# Designing a minibinder against a DUF1876 domain protein

The target is a DUF1876 domain-containing protein from Euzebyales.

Target sequence: MAETKTWTAEVVLEETADHTDATVTLRTGDAECTARGAARRNPHDPNVPRIGEELATARALTELSSKLLEESAKILENHVGHPVKLTR

Starting binder sequence: SKRKKIRVTISKEEFMEIISTVRAIMNAINNASSGGDDSDGISLIKLLKSLRKAFKKFLDKIRSSS

Backbone model:
Amino acid sequence: MAETKTWTAEVVLEETADHTDATVTLRTGDAECTARGAARRNPHDPNVPRIGEELATARALTELSSKLLEESAKILENHVGHPVKLTR
Amino acid sequence: SKRKKIRVTISKEEFMEIISTVRAIMNAINNASSGGDDSDGISLIKLLKSLRKAFKKFLDKIRSSS
Repeated sequence: MAETKTWTAEVVLEETADHTDATVTLRTGDAECTARGAARRNPHDPNVPRIGEELATARALTELSSKLLEESAKILENHVGHPVKLTR
Repeated sequence: SKRKKIRVTISKEEFMEIISTVRAIMNAINNASSGGDDSDGISLIKLLKSLRKAFKKFLDKIRSSS
């Protein structure tokens, strides 16, 4: 009896000497949502190779979550008749 | 420069749990890195470890496809 929907997230990571950029595209079946995040690389710490990817992706996912919450808040606002606070 | 493209198929519920955890951690990290509050009640390293743990399931799928 699970009404579980599956979503597809596509993450594109591009790493340069100075930055890691992440672009996350989420497809929910009804819509497609894209968000971006970036993280500066610190050349003074060469033993932290994946923090840039994690941080950039986390920032992209955080932005994506704000977009999803805004849409959910609009649906709930219409149901209850007053604005719903969004969290960033 | 290096580029990866990764696709993850995930349930809505699992994705929302990960997103909620990530948002909470990123809010704390952004506060710490913005330099406005130096309380250091939560060290940046500790926050990054929590983020890595929350992301592990998601990132393992990302890295396995490259």

All structures and binding outcomes described here are computational predictions, not measurements.

## The paired strands and the start of helix 1

Step 1. Carrying Ile6→Phe, the binder is predicted to bind better than the starting design. Position 6 lies in the binder's strand, which pairs with a strand of the target. Both residues make a backbone hydrogen bond with target Val11, but phenylalanine also rests against that valine, so the larger ring probably helps by covering more nonpolar surface. This variant becomes the working design.

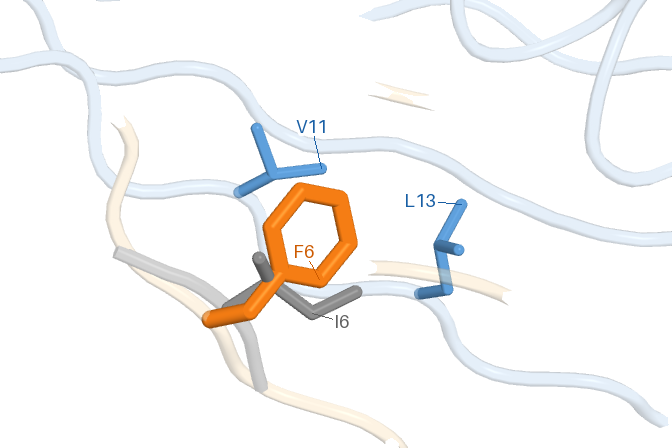
Ile6→Phe beside target Val11 and Leu13, with the old side chain in gray, the new one in orange and target residues in blue. These views use one predicted model apiece and draw its polar contacts as dashes; some don't hold up in repeat predictions, and the text doesn't count them.

Step 2. As a result of Phe6→Leu, Leu44→Arg, Leu51→Val and Ile62→Met, predicted affinity decreases. Binder Leu6 keeps the backbone bond to target Val11 but gives up the packing. In the binder's helix 2, Arg44 finds a salt bridge to target Asp45, Val51 touches target Glu54 as well as Ala58, and position 62 shifts from target Glu53 to Val11. Losing the ring is a plausible cause, although the mutations cannot be separated. None is kept.

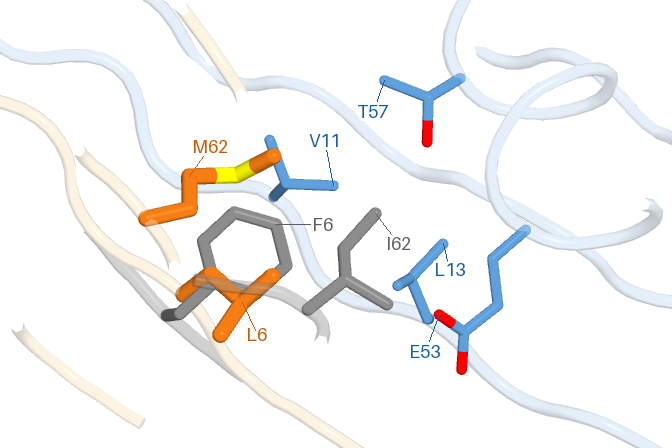
Phe6→Leu and Ile62→Met with target Val11, Leu13, Glu53 and Thr57.

Step 3. Introducing Lys12→Ala into the binder raises its predicted affinity for the target. At the start of helix 1, alanine preserves the backbone hydrogen bond to target Lys5 and the contact with target Trp7, and now also nestles against that lysine. A small, neutral side chain may sit more easily beside a positive target residue than another lysine does. Ala12 joins the working design.

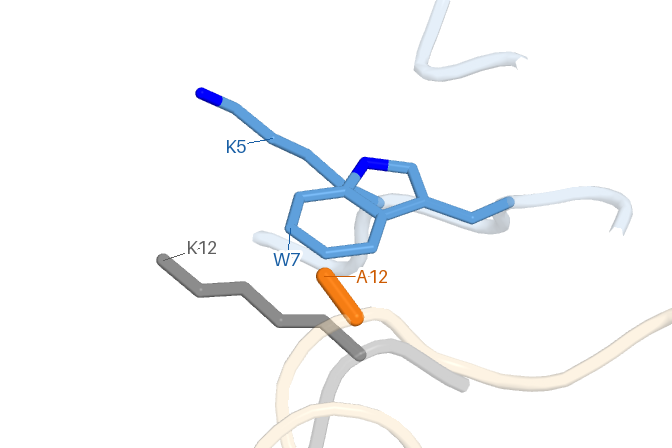
Lys12→Ala with target Lys5 and Trp7.

## The helical face and the edges of the site

Step 4. The computed binding call for Lys4→Tyr, Phe15→Ile, Leu51→Met and Phe55→His is a large loss. The variant cannot be placed reliably on the target, so only the old contacts offer clues. Binder Lys4 forms a salt bridge with target Glu53, and Phe15 sits among target Trp7, Ala9, Leu26 and Leu64. Binder Leu51 and Phe55 both cover Ala58 on the target helix. Removing a charge pair while reshaping so much hydrophobic packing is probably too disruptive, and the set is dropped.

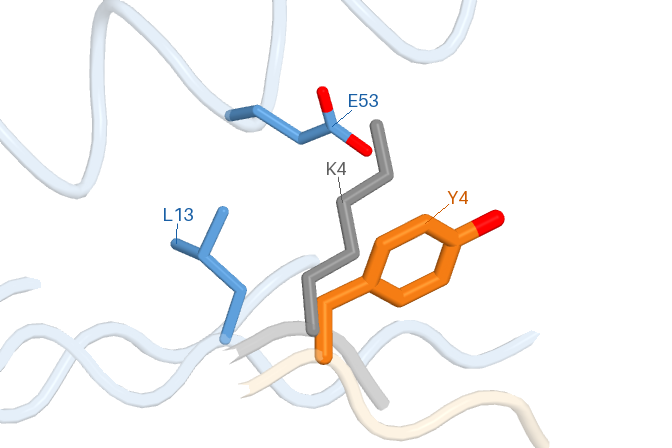
Lys4→Tyr with target Leu13 and Glu53.

Step 5. The sequence containing Lys4→Leu, Arg7→Leu and Arg23→Leu is predicted to bind the target more loosely. The leucines retain much of the packing, but their side chains cannot make polar interactions. Binder positions 4 and 7 lose their salt bridges to target Glu53 and Glu10, and position 23, in helix 1, loses its hydrogen bond to target Ser65. Together these losses may explain the decline. The working design stays as it is.

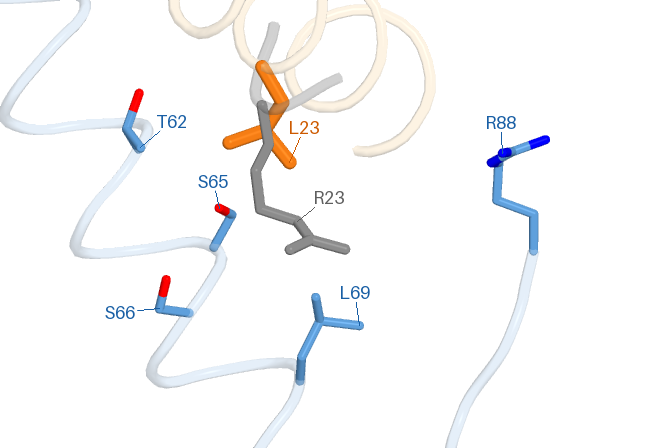
Arg23→Leu with target Thr62, Ser65, Ser66, Leu69 and Arg88.

Step 6. Carrying Arg7→Ser, Met16→Val, Ile19→Asn and Phe55→Tyr, the binder is expected to bind far worse than the working design. No dependable model of the complex emerges. In the working design, Arg7 pairs with target Glu10, Met16 touches target Trp7 and Leu68, and Ile19 and Phe55 both meet target Leu61. Asparagine and tyrosine would bring polar groups to that greasy surface, where burial without a hydrogen-bond partner is costly. No single mutation can be blamed, and all are discarded.

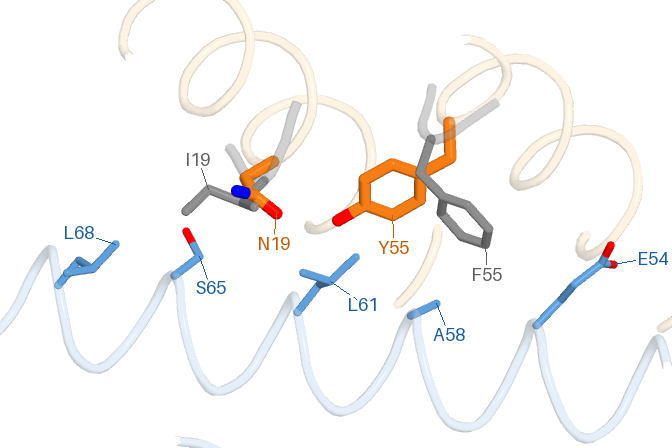
Phe55→Tyr and Ile19→Asn with target Glu54, Ala58, Leu61, Ser65 and Leu68.

Step 7. As a result of Ser1→Glu, modelled affinity decreases. Serine at the binder's N-terminus lies against target Thr16, whereas glutamate only grazes target Glu15. Repulsion between the acidic side chains is a reasonable explanation. Some packing also disappears farther away, including that of binder Phe58 with target Leu61. Ser1 stays.

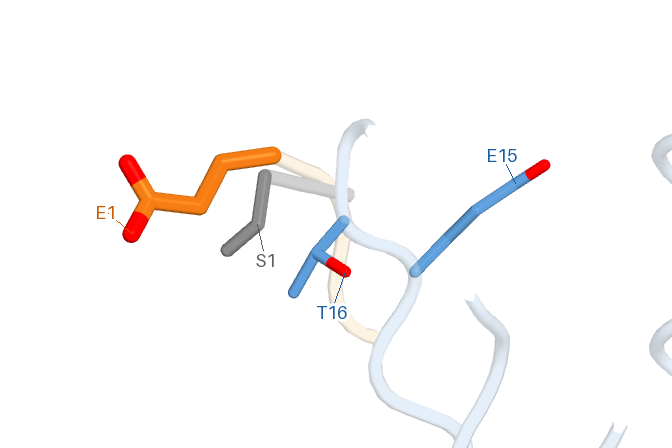
Ser1→Glu with target Glu15 and Thr16.

## The pocket beside target Trp7

Step 8. Introducing Val8→Pro, Phe15→Lys and Arg23→Gln sharply lowers the binder's predicted affinity. Its position on the target becomes uncertain. Binder Val8 ordinarily makes a backbone hydrogen bond with target Ala9, and proline, which lacks an amide hydrogen, tends to disrupt strand pairing. Lysine at position 15 would put a charge into a hydrophobic pocket, while glutamine shortens the side chain that reaches target Thr62 and Ser65. Any of these could contribute, and none is kept.

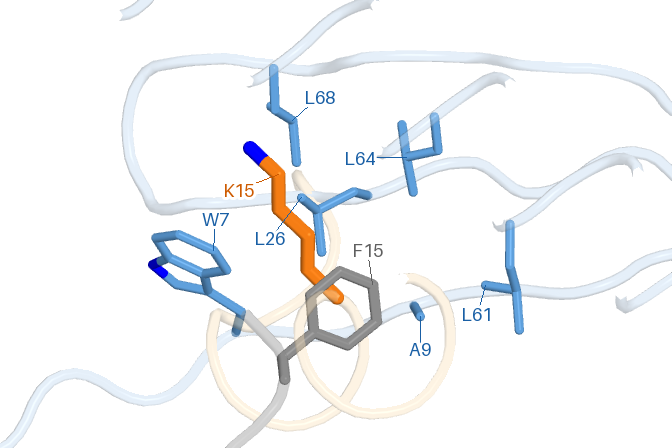
Phe15→Lys, laid onto the earlier design's pose, with target Trp7, Ala9, Leu26, Leu61, Leu64 and Leu68.

Step 9. For Phe15→Tyr alone, the computed binding call is a large loss. Again there is no trustworthy bound structure, though the only addition is a hydroxyl group. The pocket formed by target Trp7, Ala9, Leu26 and Leu64 apparently lacks the room or the polar partner for it. Such sensitivity makes position 15 a suspect in steps 4 and 8 too. The working design retains Phe15.

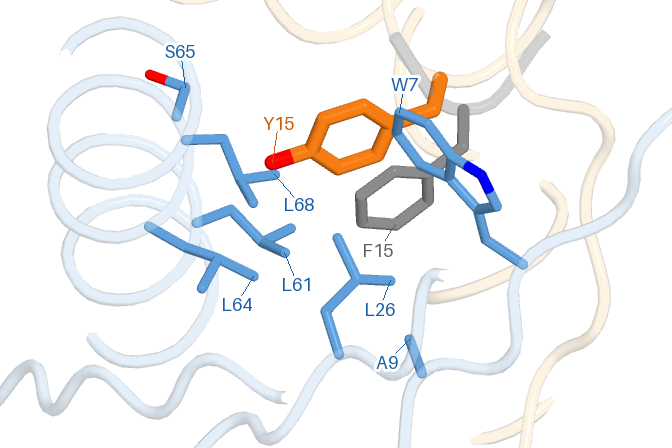
Phe15→Tyr with target Trp7, Ala9, Leu26, Leu61, Leu64, Ser65 and Leu68.

## Strand side chains and the neighbouring helices

Step 10. The sequence containing Arg7→Lys, Val8→Gly and Ile62→Leu is predicted to bind more tightly. Binder Lys7 still lies across target Thr8 and Glu10, without the salt bridge, and Gly8 preserves the backbone bond to target Ala9. Position 62 moves from target Leu13 and Glu53 to Ala9.

Elsewhere in helix 2, binder Leu48, Leu51 and Arg52 gain packing with target Ile51, Leu55 and Glu54 respectively, while other contacts lapse, including that of binder Phe15 with target Ala9. Removing the valine side chain may let helix 2 settle differently, but the credit belongs to the set. All three mutations are carried forward.

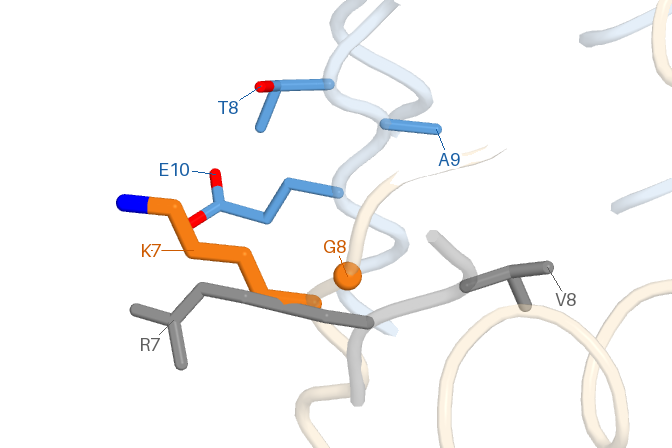
Arg7→Lys and Val8→Gly with target Thr8, Ala9 and Glu10.

Step 11. Carrying Lys5→Val, the binder is predicted to bind much like the working design. Valine keeps the contacts with target Glu10 and Val12 but forfeits the salt bridge to Glu10. Either that bridge is worth little, or valine's preference for strands makes up for it. The mutation is not adopted at this step.

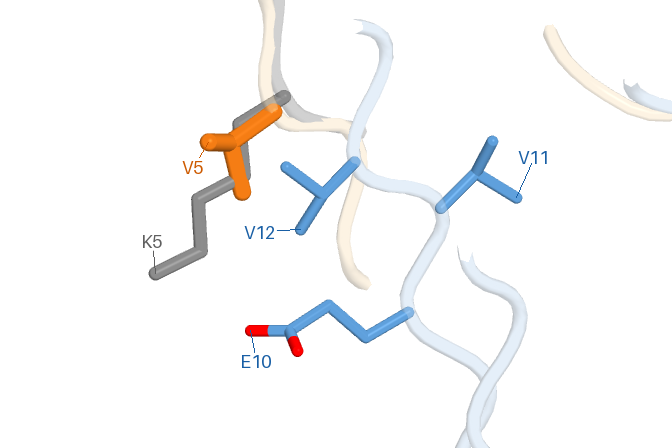
Binder Lys5→Val with target Glu10, Val11 and Val12.

Step 12. With Thr9→Gln, Ile19→Leu and Ser39→Ala, computed affinity holds. Binder Gln9 touches target Thr6 just as threonine does, and loop position 39 has no lasting contact in either form. Binder Leu19 stays on target Ser65 and also reaches Leu61, without evident benefit. The working design is unchanged.

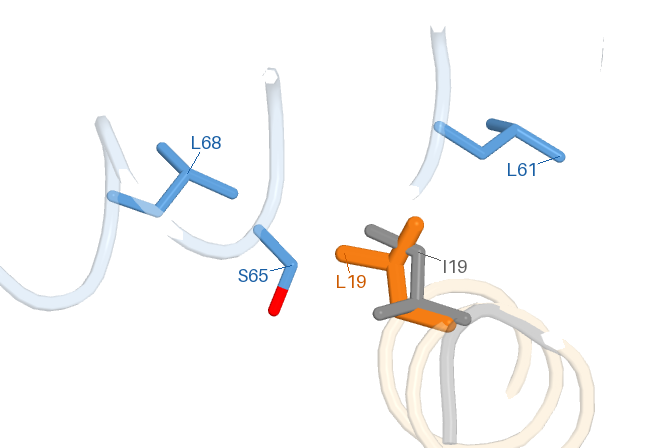
Ile19→Leu with target Leu61, Ser65 and Leu68.

Step 13. Introducing Lys2→Arg leaves the binder's predicted affinity about where it is. Both residues are positive, and both hold target Glu15 through a backbone hydrogen bond, which probably depends little on the side chain. The working design does not change here.

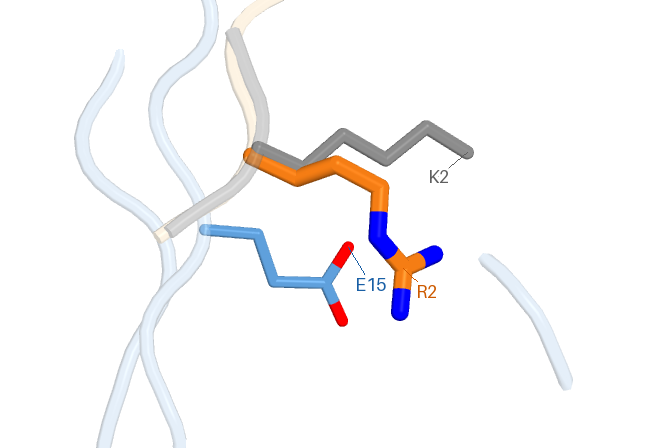
Lys2→Arg with target Glu15.

Step 14. The computed binding call for Lys2→Arg, Lys4→Arg, Lys5→Val and Phe55→Ile is a gain. Binder Arg2 now adds a salt bridge to target Glu15. Binder Arg4 maintains the backbone bond to target Leu13 and the bridge to Glu53, while Val5 behaves as in step 11. In helix 2, Ile55 keeps target Glu54 and Thr57 and exchanges Glu53 for Ala58. New packing also joins binder Phe6, Ile45 and Arg52 to target Leu13, Pro49 and Ile51 respectively, although Arg52 loses its salt bridge to target Glu54.

Lys2→Arg and Lys5→Val are each neutral alone, which points to position 4, position 55 or a combined effect. Perhaps the smaller but still hydrophobic isoleucine lets the helices fit more closely. All four mutations enter the working design.

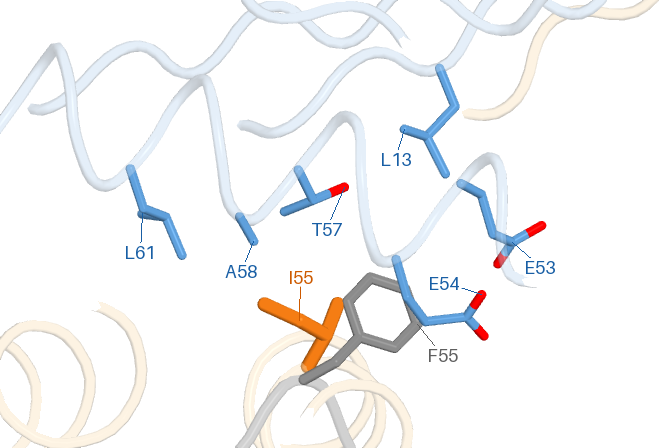
Phe55→Ile with target Leu13, Glu53, Glu54, Thr57, Ala58 and Leu61.

## Along the target helix

Step 15. The sequence containing Thr9→Lys, Met16→Leu and Ile19→Leu is expected to bind about as tightly as the working design. Each position keeps its target partners: Thr6 for position 9, Trp7 for position 16, and Leu61 and Ser65 for position 19. The two helix positions seem to accept hydrophobic residues of similar size. These mutations are not carried forward.

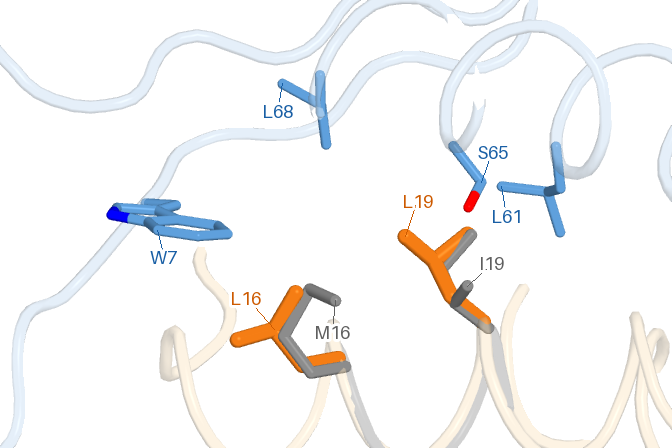
Ile19→Leu and Met16→Leu with target Trp7, Leu61, Ser65 and Leu68.

Step 16. Carrying Gly8→Asn, Ile19→Trp, Leu51→Gly and Arg52→Leu, the binder is predicted to bind far worse. Binder Asn8 keeps the backbone bond to target Ala9. The bulky Trp19 leaves target Leu61, hydrogen-bonding to Ser65 and reaching Leu69. Binder Gly51 has no side chain to cover target Leu55 and Ala58, and Leu52 retains target Glu54 but loses Ile51. Binder Ile45 and Leu48 also let go of target Pro49. Glycine may destabilize helix 2 as well as leave a gap, though its share is unknown. The set is dropped.

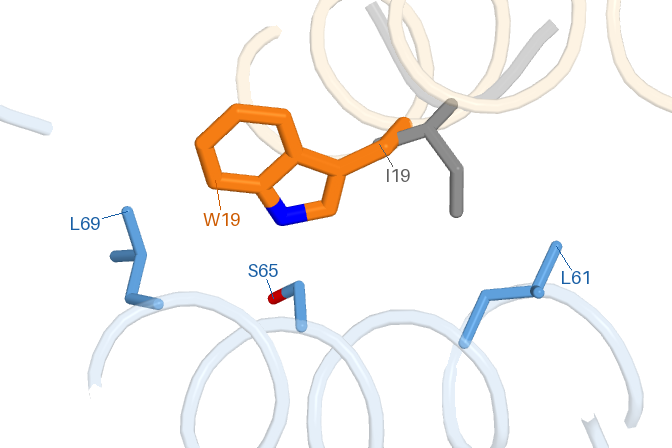
Ile19→Trp with target Leu61, Ser65 and Leu69.

Step 17. As a result of Arg3→Phe, Arg23→Gln and Leu51→Phe, predicted affinity falls steeply. The local contacts do not explain this. Binder Phe3 still meets target Val12 and Glu14, Phe51 still meets target Leu55 and Ala58, and Gln23 trades an unfavorable approach to target Arg88 for a hydrogen bond to Ser65. However, binder Met26 loses target Ala58 and binder Ile45 loses target Pro49, so a ring at position 51 might be crowding its neighbours. None of these mutations is kept.

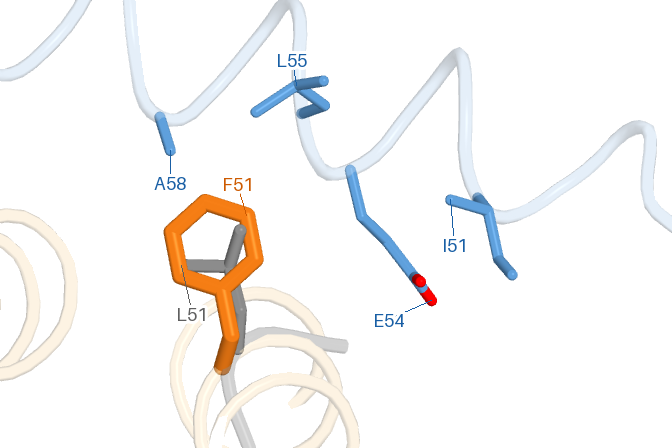
Leu51→Phe with target Ile51, Glu54, Leu55 and Ala58.

## The whole interface

The best design is the one from step 14, predicted to bind far better than the start and with a confidently modelled interface. It carries Lys2→Arg, Lys4→Arg, Lys5→Val, Ile6→Phe, Arg7→Lys, Val8→Gly, Lys12→Ala, Phe55→Ile and Ile62→Leu.

Final binder sequence: SRRRVFKGTISAEEFMEIISTVRAIMNAINNASSGGDDSDGISLIKLLKSLRKAIKKFLDKLRSSS

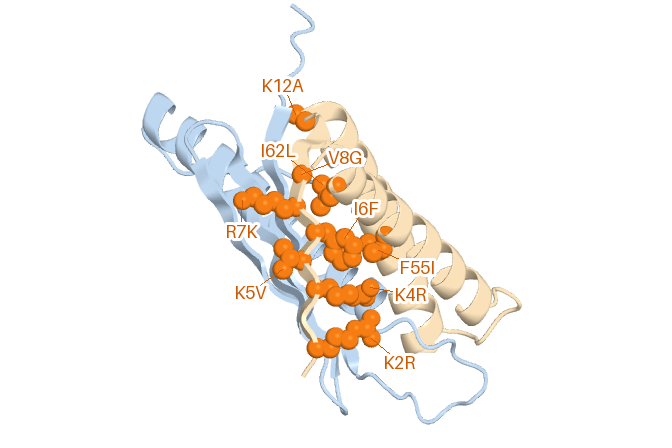
The final complex, with the target in pale blue, the binder in pale orange and side chains that differ from the start as orange spheres.

The predictions favor a binder that extends the target's sheet, with backbone hydrogen bonds from positions 2, 4, 6, 8, 10 and 12 to target Glu15, Leu13, Val11, Ala9, Trp7 and Lys5. Phenylalanine at 6 and a small, neutral alanine at 12 each help on their own. Positive side chains at 2 and 4 complement target Glu15 and Glu53, whereas salt bridges to target Glu10 appear dispensable. Binder Gly8 and Leu62 are favored as part of a set with Lys7.

On the binder's helices, the predictions favor well-fitted hydrophobic side chains: phenylalanine at 15 in the pocket beside target Trp7, and medium-sized nonpolar residues at 16, 19, 51 and 55. The clearest things to avoid are an added hydroxyl at 15 and glutamate at 1. Proline at 8, a charge at 15, polar groups at 19 or 55, tryptophan at 19, and replacements of Leu51 or Arg23 also accompany weaker predicted binding, but each is seen only alongside other mutations, so its individual cost remains uncertain.